# Designing a minibinder for the transposase RayT

The target is the REP element-mobilizing transposase RayT from Tenacibaculum.

Target sequence: MNETKLVKKSKSVYHFVLVTKSWGNQIPLNWQHIIIAEALNYCVVKEGLIIKGYWLKEKRLYLIIESIPSKLNYVLNVFAKQILKEIHEYNKLNNEFLASDMNSIIFNELFYKFPLYNQYIIKLITGKKVMFPYYNPHLVRLKDEINNYNYCSAIDYSGAIGPVIVQTN

Starting binder sequence: VSKEKLSKILQQLKDQAKEKMPEEDFAEIEEMMQMPYSILDAADDEDDDDDVDDDDYEQLLELAAEDIDEIEEEIGEQLGKYQ

Predicted complex (target, then binder):
């Protein structure tokens, strides 16, 4: 009897906070947002990345994605390579950054990666209601900030179209 | 601001919250503390190599300080519930 099984690859959901390294200091914030959003969309379109939620702030990108575990690092490196390409096009006079290669971890040259544990942020950027039995000023401020941000998946969960392709279901 | 100072403040806030709050409220505070702890750990790793960019180190400390300030504010608001 053949013991070979079909192995179903299951997707996992990852909750990250990506913190931009000093490369961001050289680029105006509005261009950083465009570059990052376009790189995310490149990964969605070309690599099938599923984005469940995001919130792109000044130095932090809150990111909730689905990926097969064995493909996660590859997709993150594609994301980083696309950012580097667009930085190069932005600053073509002085971009010596790239040259090389590549064997190793391009993503870690652009970002620190931390787990996102904050359940209020997770819920708010994935369209879930956050309810307290009492008034919480911190939560009210967080909701207001998220709901007024241009680069946040809360836009997509409210039924509008944001700048990044999000899978709301 | 230094990493050692921020770590000390964070530990003091943790001890204060643990002593004065019910477990469910403290669990929320402890969840918020995970991010600044992780940032400070990353700052330590960057200090092991002279190739580490000083701007990155300062940015990490500034981010941790922002998170610690938010935690301190939340602790004060939650402790106000028990007066």
């Amino acid at each position: 009897m053949n013991e070979t099984k079909l192995v179903k690859k299951s997707k996992s959901v990852y909750h990250f906070v990506l913190v931009t390294k000093s490369w961001g200091n050289q680029i105006p914030l509005n261009w950083q947002h465009i570059i990052i959003a376009e790189a995310l969309n490149y990964c969605v379109v070309k690599e099938g990345l599923i984005i469940k939620g995001y919130w792109l702030k000044e130095k932090r990108l809150y990111l909730i994605i689905e990926s097969i575990p064995s493909k996660l690092n590859y997709v993150l490196n594609v994301f980083a390579k696309q950012i580097l390409k667009e930085i190069h096009e932005y600053n073509k006079l002085n971009n010596e950054f790239l040259a090389s290669d590549m064997n190793s971890i391009i993503f870690n040259e652009l970002f620190y990666k931390f787990p996102l544990y904050n359940q209020y942020i997770i819920k708010l950027i994935t369209g879930k209601k956050v309810m307290f039995p009492y008034y919480n000023p911190h939560l009210v401020r967080l909701k207001d900030e998220i709901n007024n941000y241009n680069y946040c998946s809360a836009i997509d969960y409210s039924g509008a179209i944001g700048p990044v392709i999000v899978q709301t279901n | 601001v230094s990493k050692e100072k921020l770590s000390k403040i964070l530990q003091q806030l943790k001890d204060q919250a643990k002593e004065k709050m019910p477990e469910e409220d403290f669990a929320e505070i402890e969840e918020m503390m995970q991010m600044p702890y992780s940032i400070l750990d990353a700052a330590d790793d960057e200090d092991d190599d002279d190739d580490v960019d000083d701007d990155d180190y300062e940015q990490l400390l500034e981010l941790a300080a922002e998170d610690i300030d938010e935690i301190e504010e939340e602790i004060g608001e939650q402790l106000g519930k028990y007066q």

No measurements enter this account; every structure and outcome is predicted.

## 1. M35→W + E46→W + K81→M

Binder M35 packs against target V17 and F114, while E46 and K81 hydrogen-bond to target Y112 and Y134. Predicted binding of the mutant is greatly diminished. No reliable pose emerges, so crowding by tryptophan and the loss of polar partners remain only possibilities.

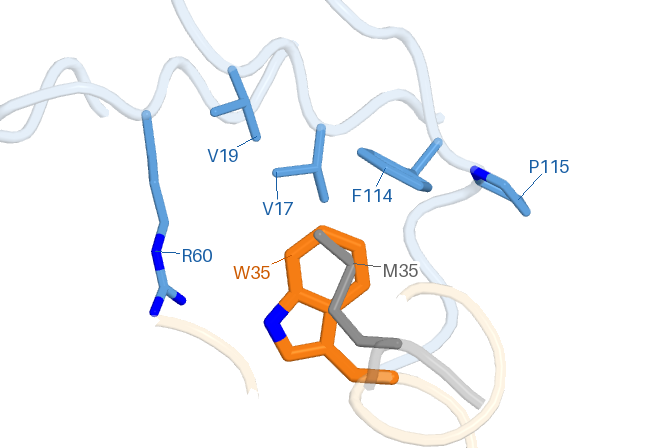
M35→W near target V17, F114 and P115, with the old side chain gray, the new one orange and target residues blue. Throughout, dashed lines are the polar contacts of just the one model drawn; the text follows the consensus of the predictions, so the two can differ.

## 2. L63→Y + E77→G

Binder L63 lies against target V19 and R60, and E77 against P137. The predicted effect is a probable wash, and the starting design stays. Tyrosine keeps leucine's contacts, including a backbone hydrogen bond to R60, while glycine only grazes the target. Position 63 appears to have room for a ring.

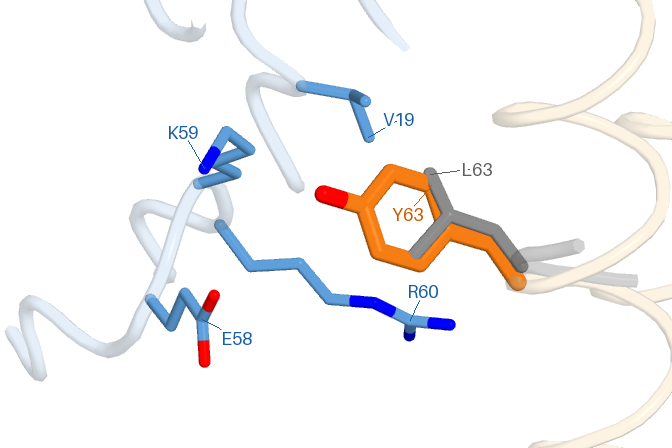
L63→Y near target V19, K59 and R60.

## 3. A42→R

Binder A42 rests on target F114. With arginine, the binder should bind far more avidly, making this the best design so far. R42 keeps the F114 contact and hydrogen-bonds to the backbone of target K113. Its long stem and polar tip probably suit an aromatic surface beside an exposed strand backbone.

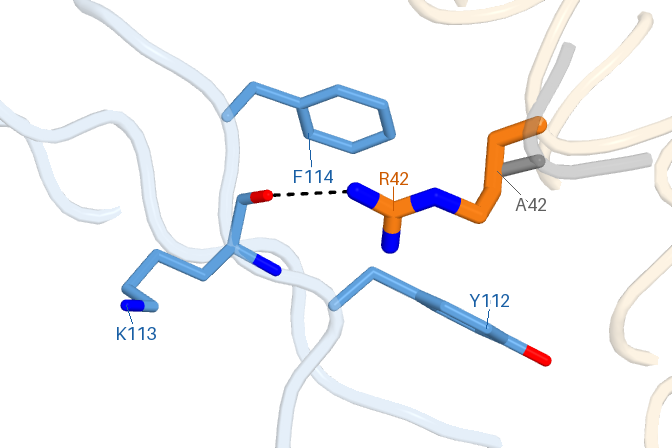
A42→R near target Y112, K113 and F114.

## 4. D41→G + V52→I + D55→E

Binder D41 and D55 have no lasting target contacts, and V52 brushes target Y112. Evaluated together, the substitutions hurt predicted binding badly and are dropped. E55 gains a hydrogen bond to target N25, but binder R42 loses its bond to K113. Glycine may loosen the helix beside R42, though its effect is not isolated.

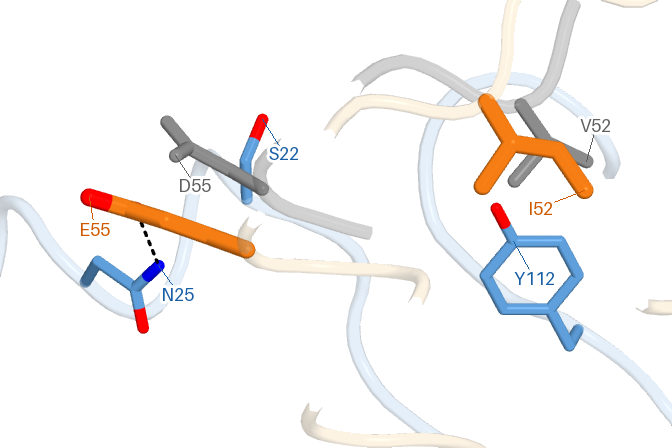
D55→E and V52→I near target S22, N25 and Y112.

## 5. M35→L + Q78→L

Binder M35 sits on target V17 and F114, whereas Q78 makes no consistent contact. The change hurts predicted binding and is not kept. L35 touches the same partners and L78 remains unengaged, yet the bond from binder R42 to target K113 disappears. Branched leucine may fit less well than flexible methionine.

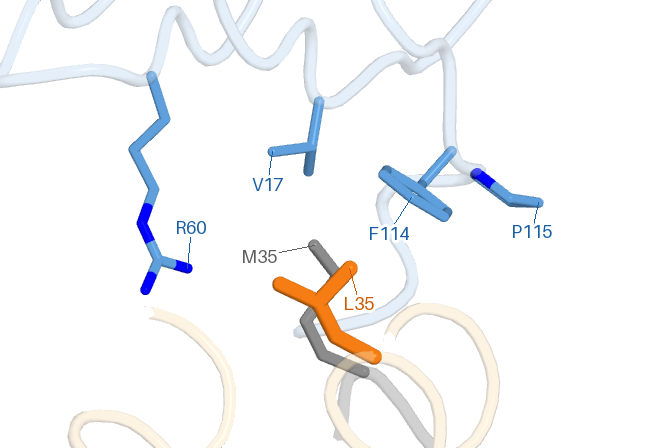
M35→L near target V17, F114 and P115.

## 6. V1→P + E28→D + Y37→F

Of these binder residues, only E28 engages the target, packing on Y120 and hydrogen-bonding to Y120 and N136. Carrying all three substitutions, the binder is expected to attach much less firmly, so they are discarded. D28 retains only the Y120 bond, and binder R42 again loses K113. Aspartate's shorter reach is one plausible cause.

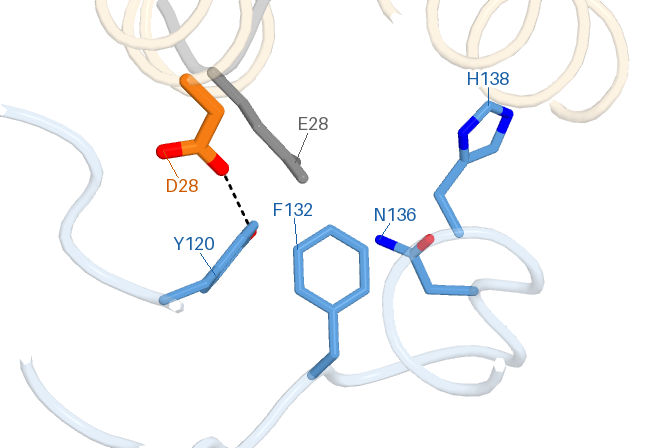
E28→D near target Y120, N136 and H138.

## 7. D51→Y + L60→G

Binder D51 skims target Y112, and L60 packs against Y112 and F114. The mutant's modelled binding is sharply diminished, and it is set aside. The complex has no dependable pose. Glycine would remove a hydrophobic contact and weaken the helix, although the tyrosine could also contribute.

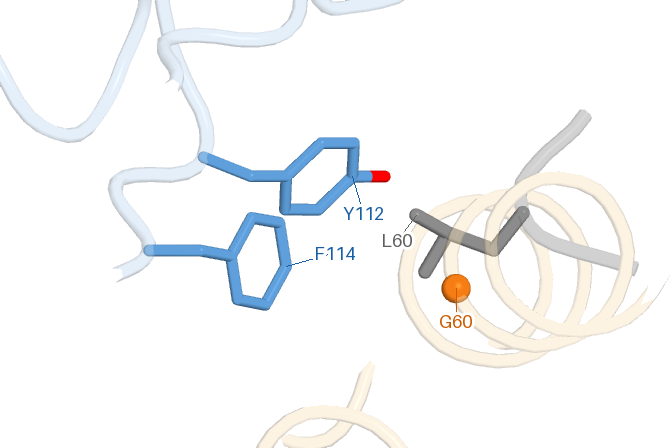
L60→G near target Y112 and F114.

## 8. R42→S

Binder R42 contacts target F114 and the K113 backbone. The prediction for serine is a probable severe impairment, so arginine stays. S42 still touches F114 but makes no bond to K113. This single substitution suggests that polarity is insufficient without the length to reach the backbone.

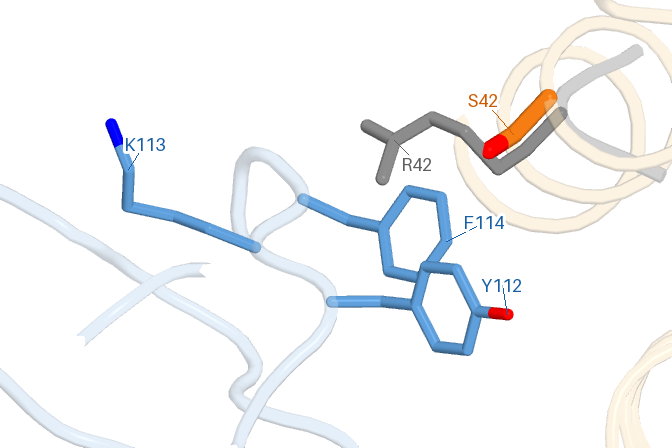
R42→S near target Y112, K113 and F114.

## 9. S38→D + E74→D

Binder S38 touches target F114, while E74 packs on H138, bonds to its backbone and forms a salt bridge with R141. This variant should bind more avidly, and it becomes the best design so far. D38 adds packing and a hydrogen bond with target Y117, while D74 still engages H138 and R141. The wider contact at 38 may help, but neither substitution is tested alone.

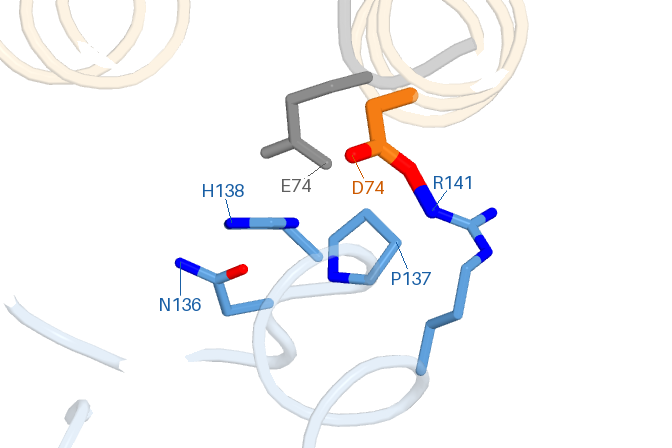
E74→D near target H138 and R141.

## 10. D55→P

Binder D55 makes only glancing contact with target S22. On evaluation, proline hurts predicted binding and is not adopted. It packs on S22, and other contacts form, but binder E28, E31 and R42 lose packing against target Y120, Y117 and Y112, respectively. Its rigid ring may alter how the third helix begins and how the binder sits.

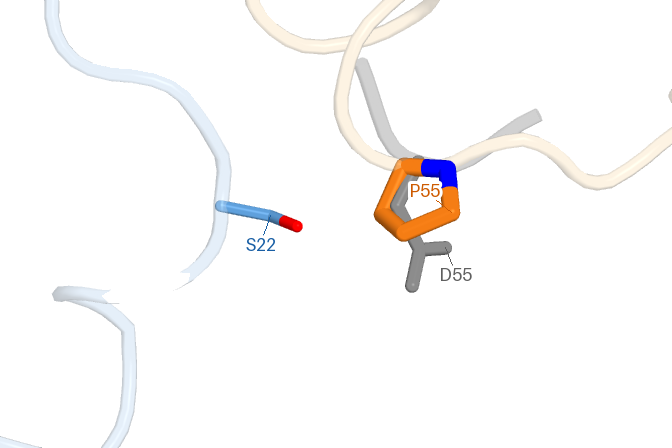
D55→P near target S22.

## 11. R42→A + V52→M + D74→E

Binder R42 spans target Y112, K113 and F114, V52 grazes Y112, and D74 engages H138 and R141. The change hurts computed binding and is left behind. M52 packs on Y112, but A42 keeps only F114, and E74 lacks the H138 hydrogen bond. Losing arginine is the likeliest cause, given variants 3 and 8.

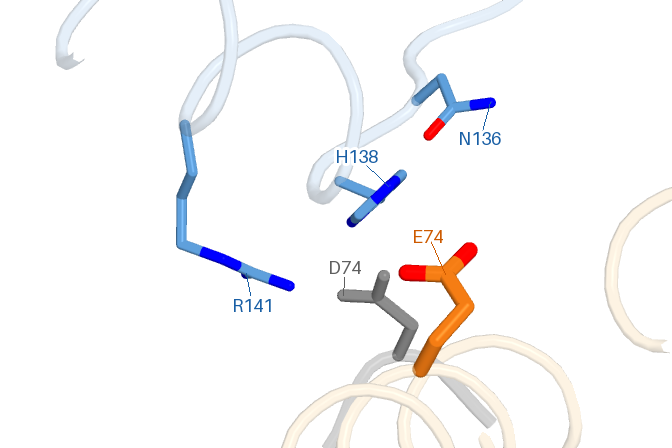
D74→E near target H138 and R141.

## 12. E70→P + E77→D

Binder E70 lies near the like-charged target E145, and E77 packs on P137 and pairs with R141. Carrying both substitutions, the binder is predicted to attach far less firmly, and neither is kept. The pose shifts, leaving D77 against target Y134 without its salt bridge. Proline within the helix probably distorts it, outweighing any relief of repulsion.

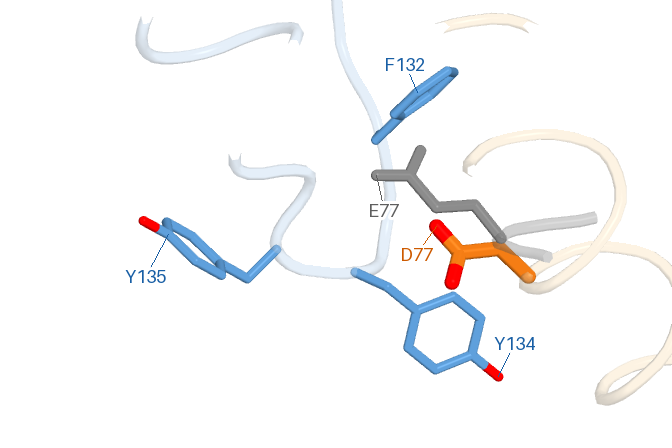
E77→D near target F132, Y134 and Y135, with the old binder laid onto the new pose.

## 13. Q34→F + Q59→I + E73→I

Binder Q34 packs on target Y117, Q59 lightly touches T20, K21, S22, N25 and K59, and E73 brushes R141. Predicted binding of the mutant is strongly diminished, and it is discarded. Without a trustworthy pose the cause is uncertain, though isoleucine seems ill suited to the polar surroundings of position 59.

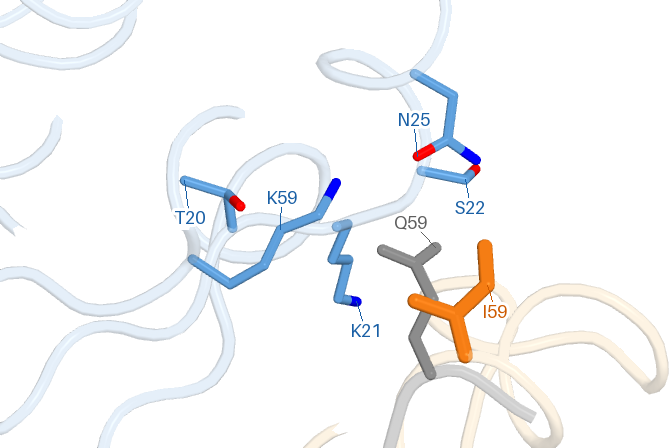
Q59→I near target T20, K21, S22, N25 and K59, with the variant laid onto the earlier design's pose.

## 14. Q34→S + K81→L

Binder Q34 rests against target Y117, and K81 hydrogen-bonds to the backbone of Y135. The computed result is a probable wash, so the best design so far stands. Serine still touches Y117, and leucine trades the hydrogen bond for packing on Y135. Neither original side chain appears essential.

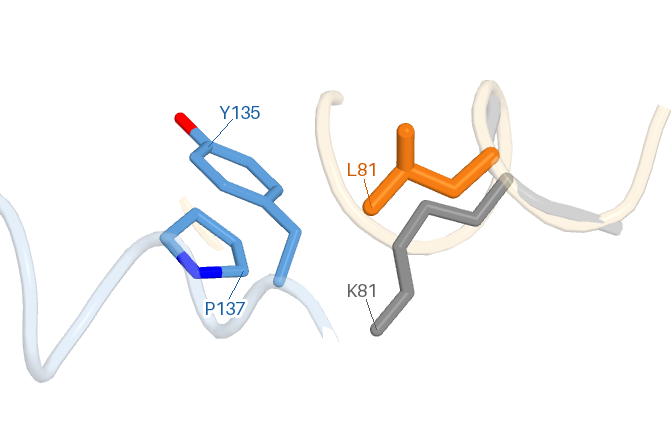
K81→L near target Y135 and P137.

## 15. D53→A + E70→K

Binder D53 grazes target S22, and E70 sits close to E145. The variant should bind about as avidly as the best design so far, which is retained. A53 has no lasting contact. K70 forms a salt bridge with target E145 but approaches target K57, so the charge reversal probably exchanges one repulsion for another.

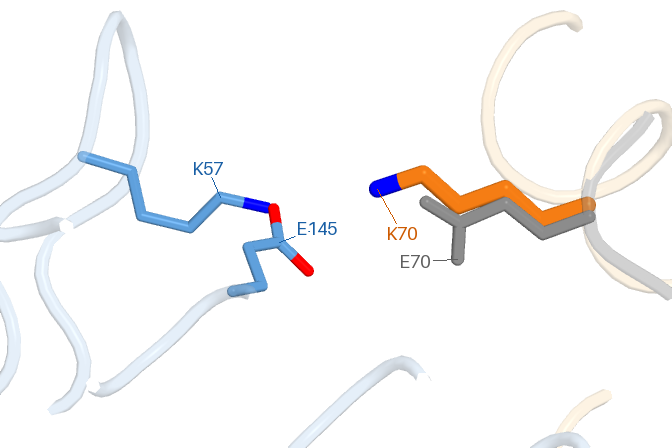
E70→K near target K57 and E145.

## 16. D55→E

Binder D55 just reaches target S22. Evaluated alone, glutamate neither helps nor hurts predicted binding, and it is not adopted here. It packs on S22 and bonds to target N25, while neighboring binder D56 loses a bond to S22 and gains one to Y112. This neutrality suggests that the loss in variant 4 arose from the other substitutions or the combination.

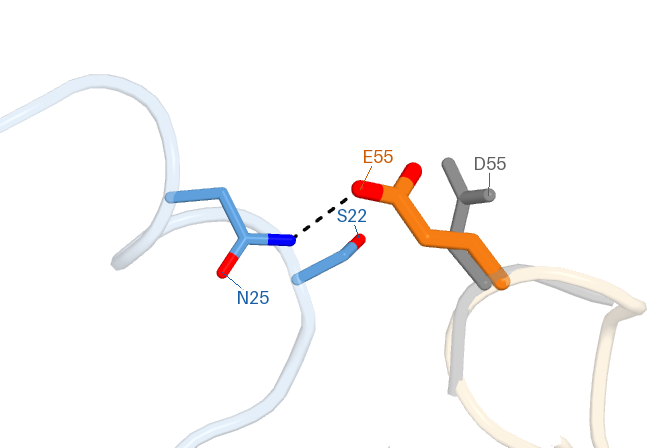
D55→E near target S22 and N25.

## 17. D38→L + D55→E + L63→E

Binder D38 contacts target F114 and Y117, D55 skims S22, and L63 packs on V19 and R60. The change helps predicted binding and gives a new best design so far. L38 gives up the Y117 hydrogen bond but packs across target F114, P115 and Y117. E63 leaves V19, touches K59 and forms a salt bridge with R60, while E55 again reaches N25. Since E55 alone is neutral, the gain probably comes from hydrophobic packing at 38, charge pairing at 63, or both.

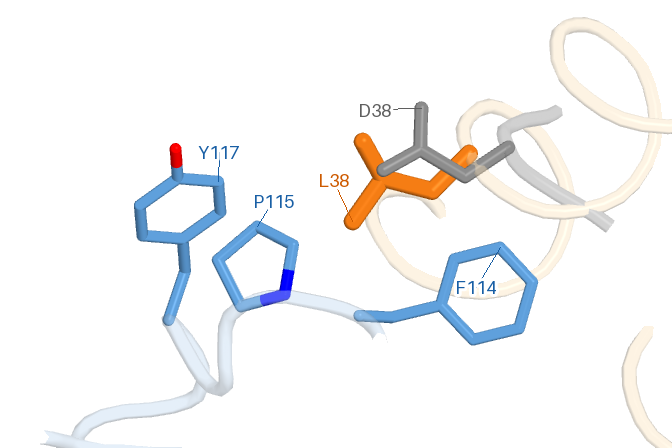
D38→L near target F114, P115 and Y117.

## 18. E73→Q

Binder E73 makes marginal contact with target R141. Carrying glutamine, the binder is expected to attach with about equal firmness, and E73 stays. Q73 is equally peripheral. The charge is probably dispensable because other binder acids lie near R141.

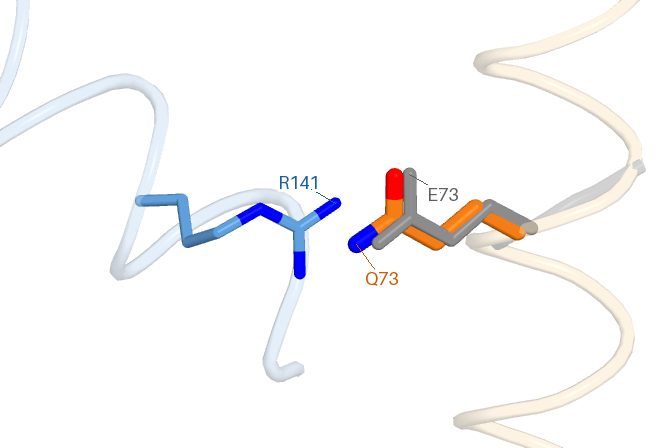
E73→Q near target R141.

## What this target wants

The best design overall is variant 17, which carries S38→L + A42→R + D55→E + L63→E + E74→D relative to the start and is predicted to bind far better.

Final binder sequence: VSKEKLSKILQQLKDQAKEKMPEEDFAEIEEMMQMPYLILDRADDEDDDDDVDDEDYEQLLEEAAEDIDEIEEDIGEQLGKYQ

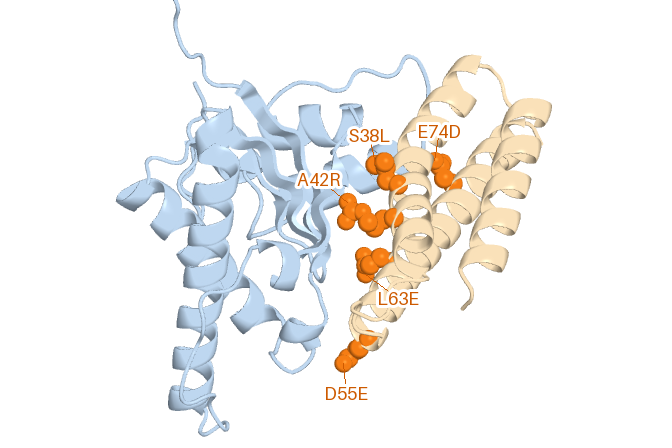
The final complex, with the target pale blue, the binder pale orange and side chains that differ from the start as orange spheres.

The predictions favor hydrophobic cover around target F114, supplied by binder M35, L38, I39 and L60. Beside it they favor arginine at binder position 42, long enough to bond to the target K113 backbone. This is the best-supported preference, since single substitutions test it.

Around this center, the models favor polar side chains matched to their partners. Binder E63 and D67 pair with target R60, and E77 with R141. Binder E55, D56 and Q59 hydrogen-bond along target T20 to N25. Binder E28 reaches target Y120, H138 and L139, while E70 and D74 also meet H138. Binder positions 34, 53, 73 and 81 appear more tolerant.

The predictions disfavor short side chains at binder position 42 and proline at 55. Less certainly, because the substitutions came in groups, they disfavor glycine at 41 or 60, proline at 70, aspartate at 28, isoleucine at 59, and leucine or tryptophan in place of M35. An added contact alone does not ensure better predicted binding, especially when established contacts are lost elsewhere.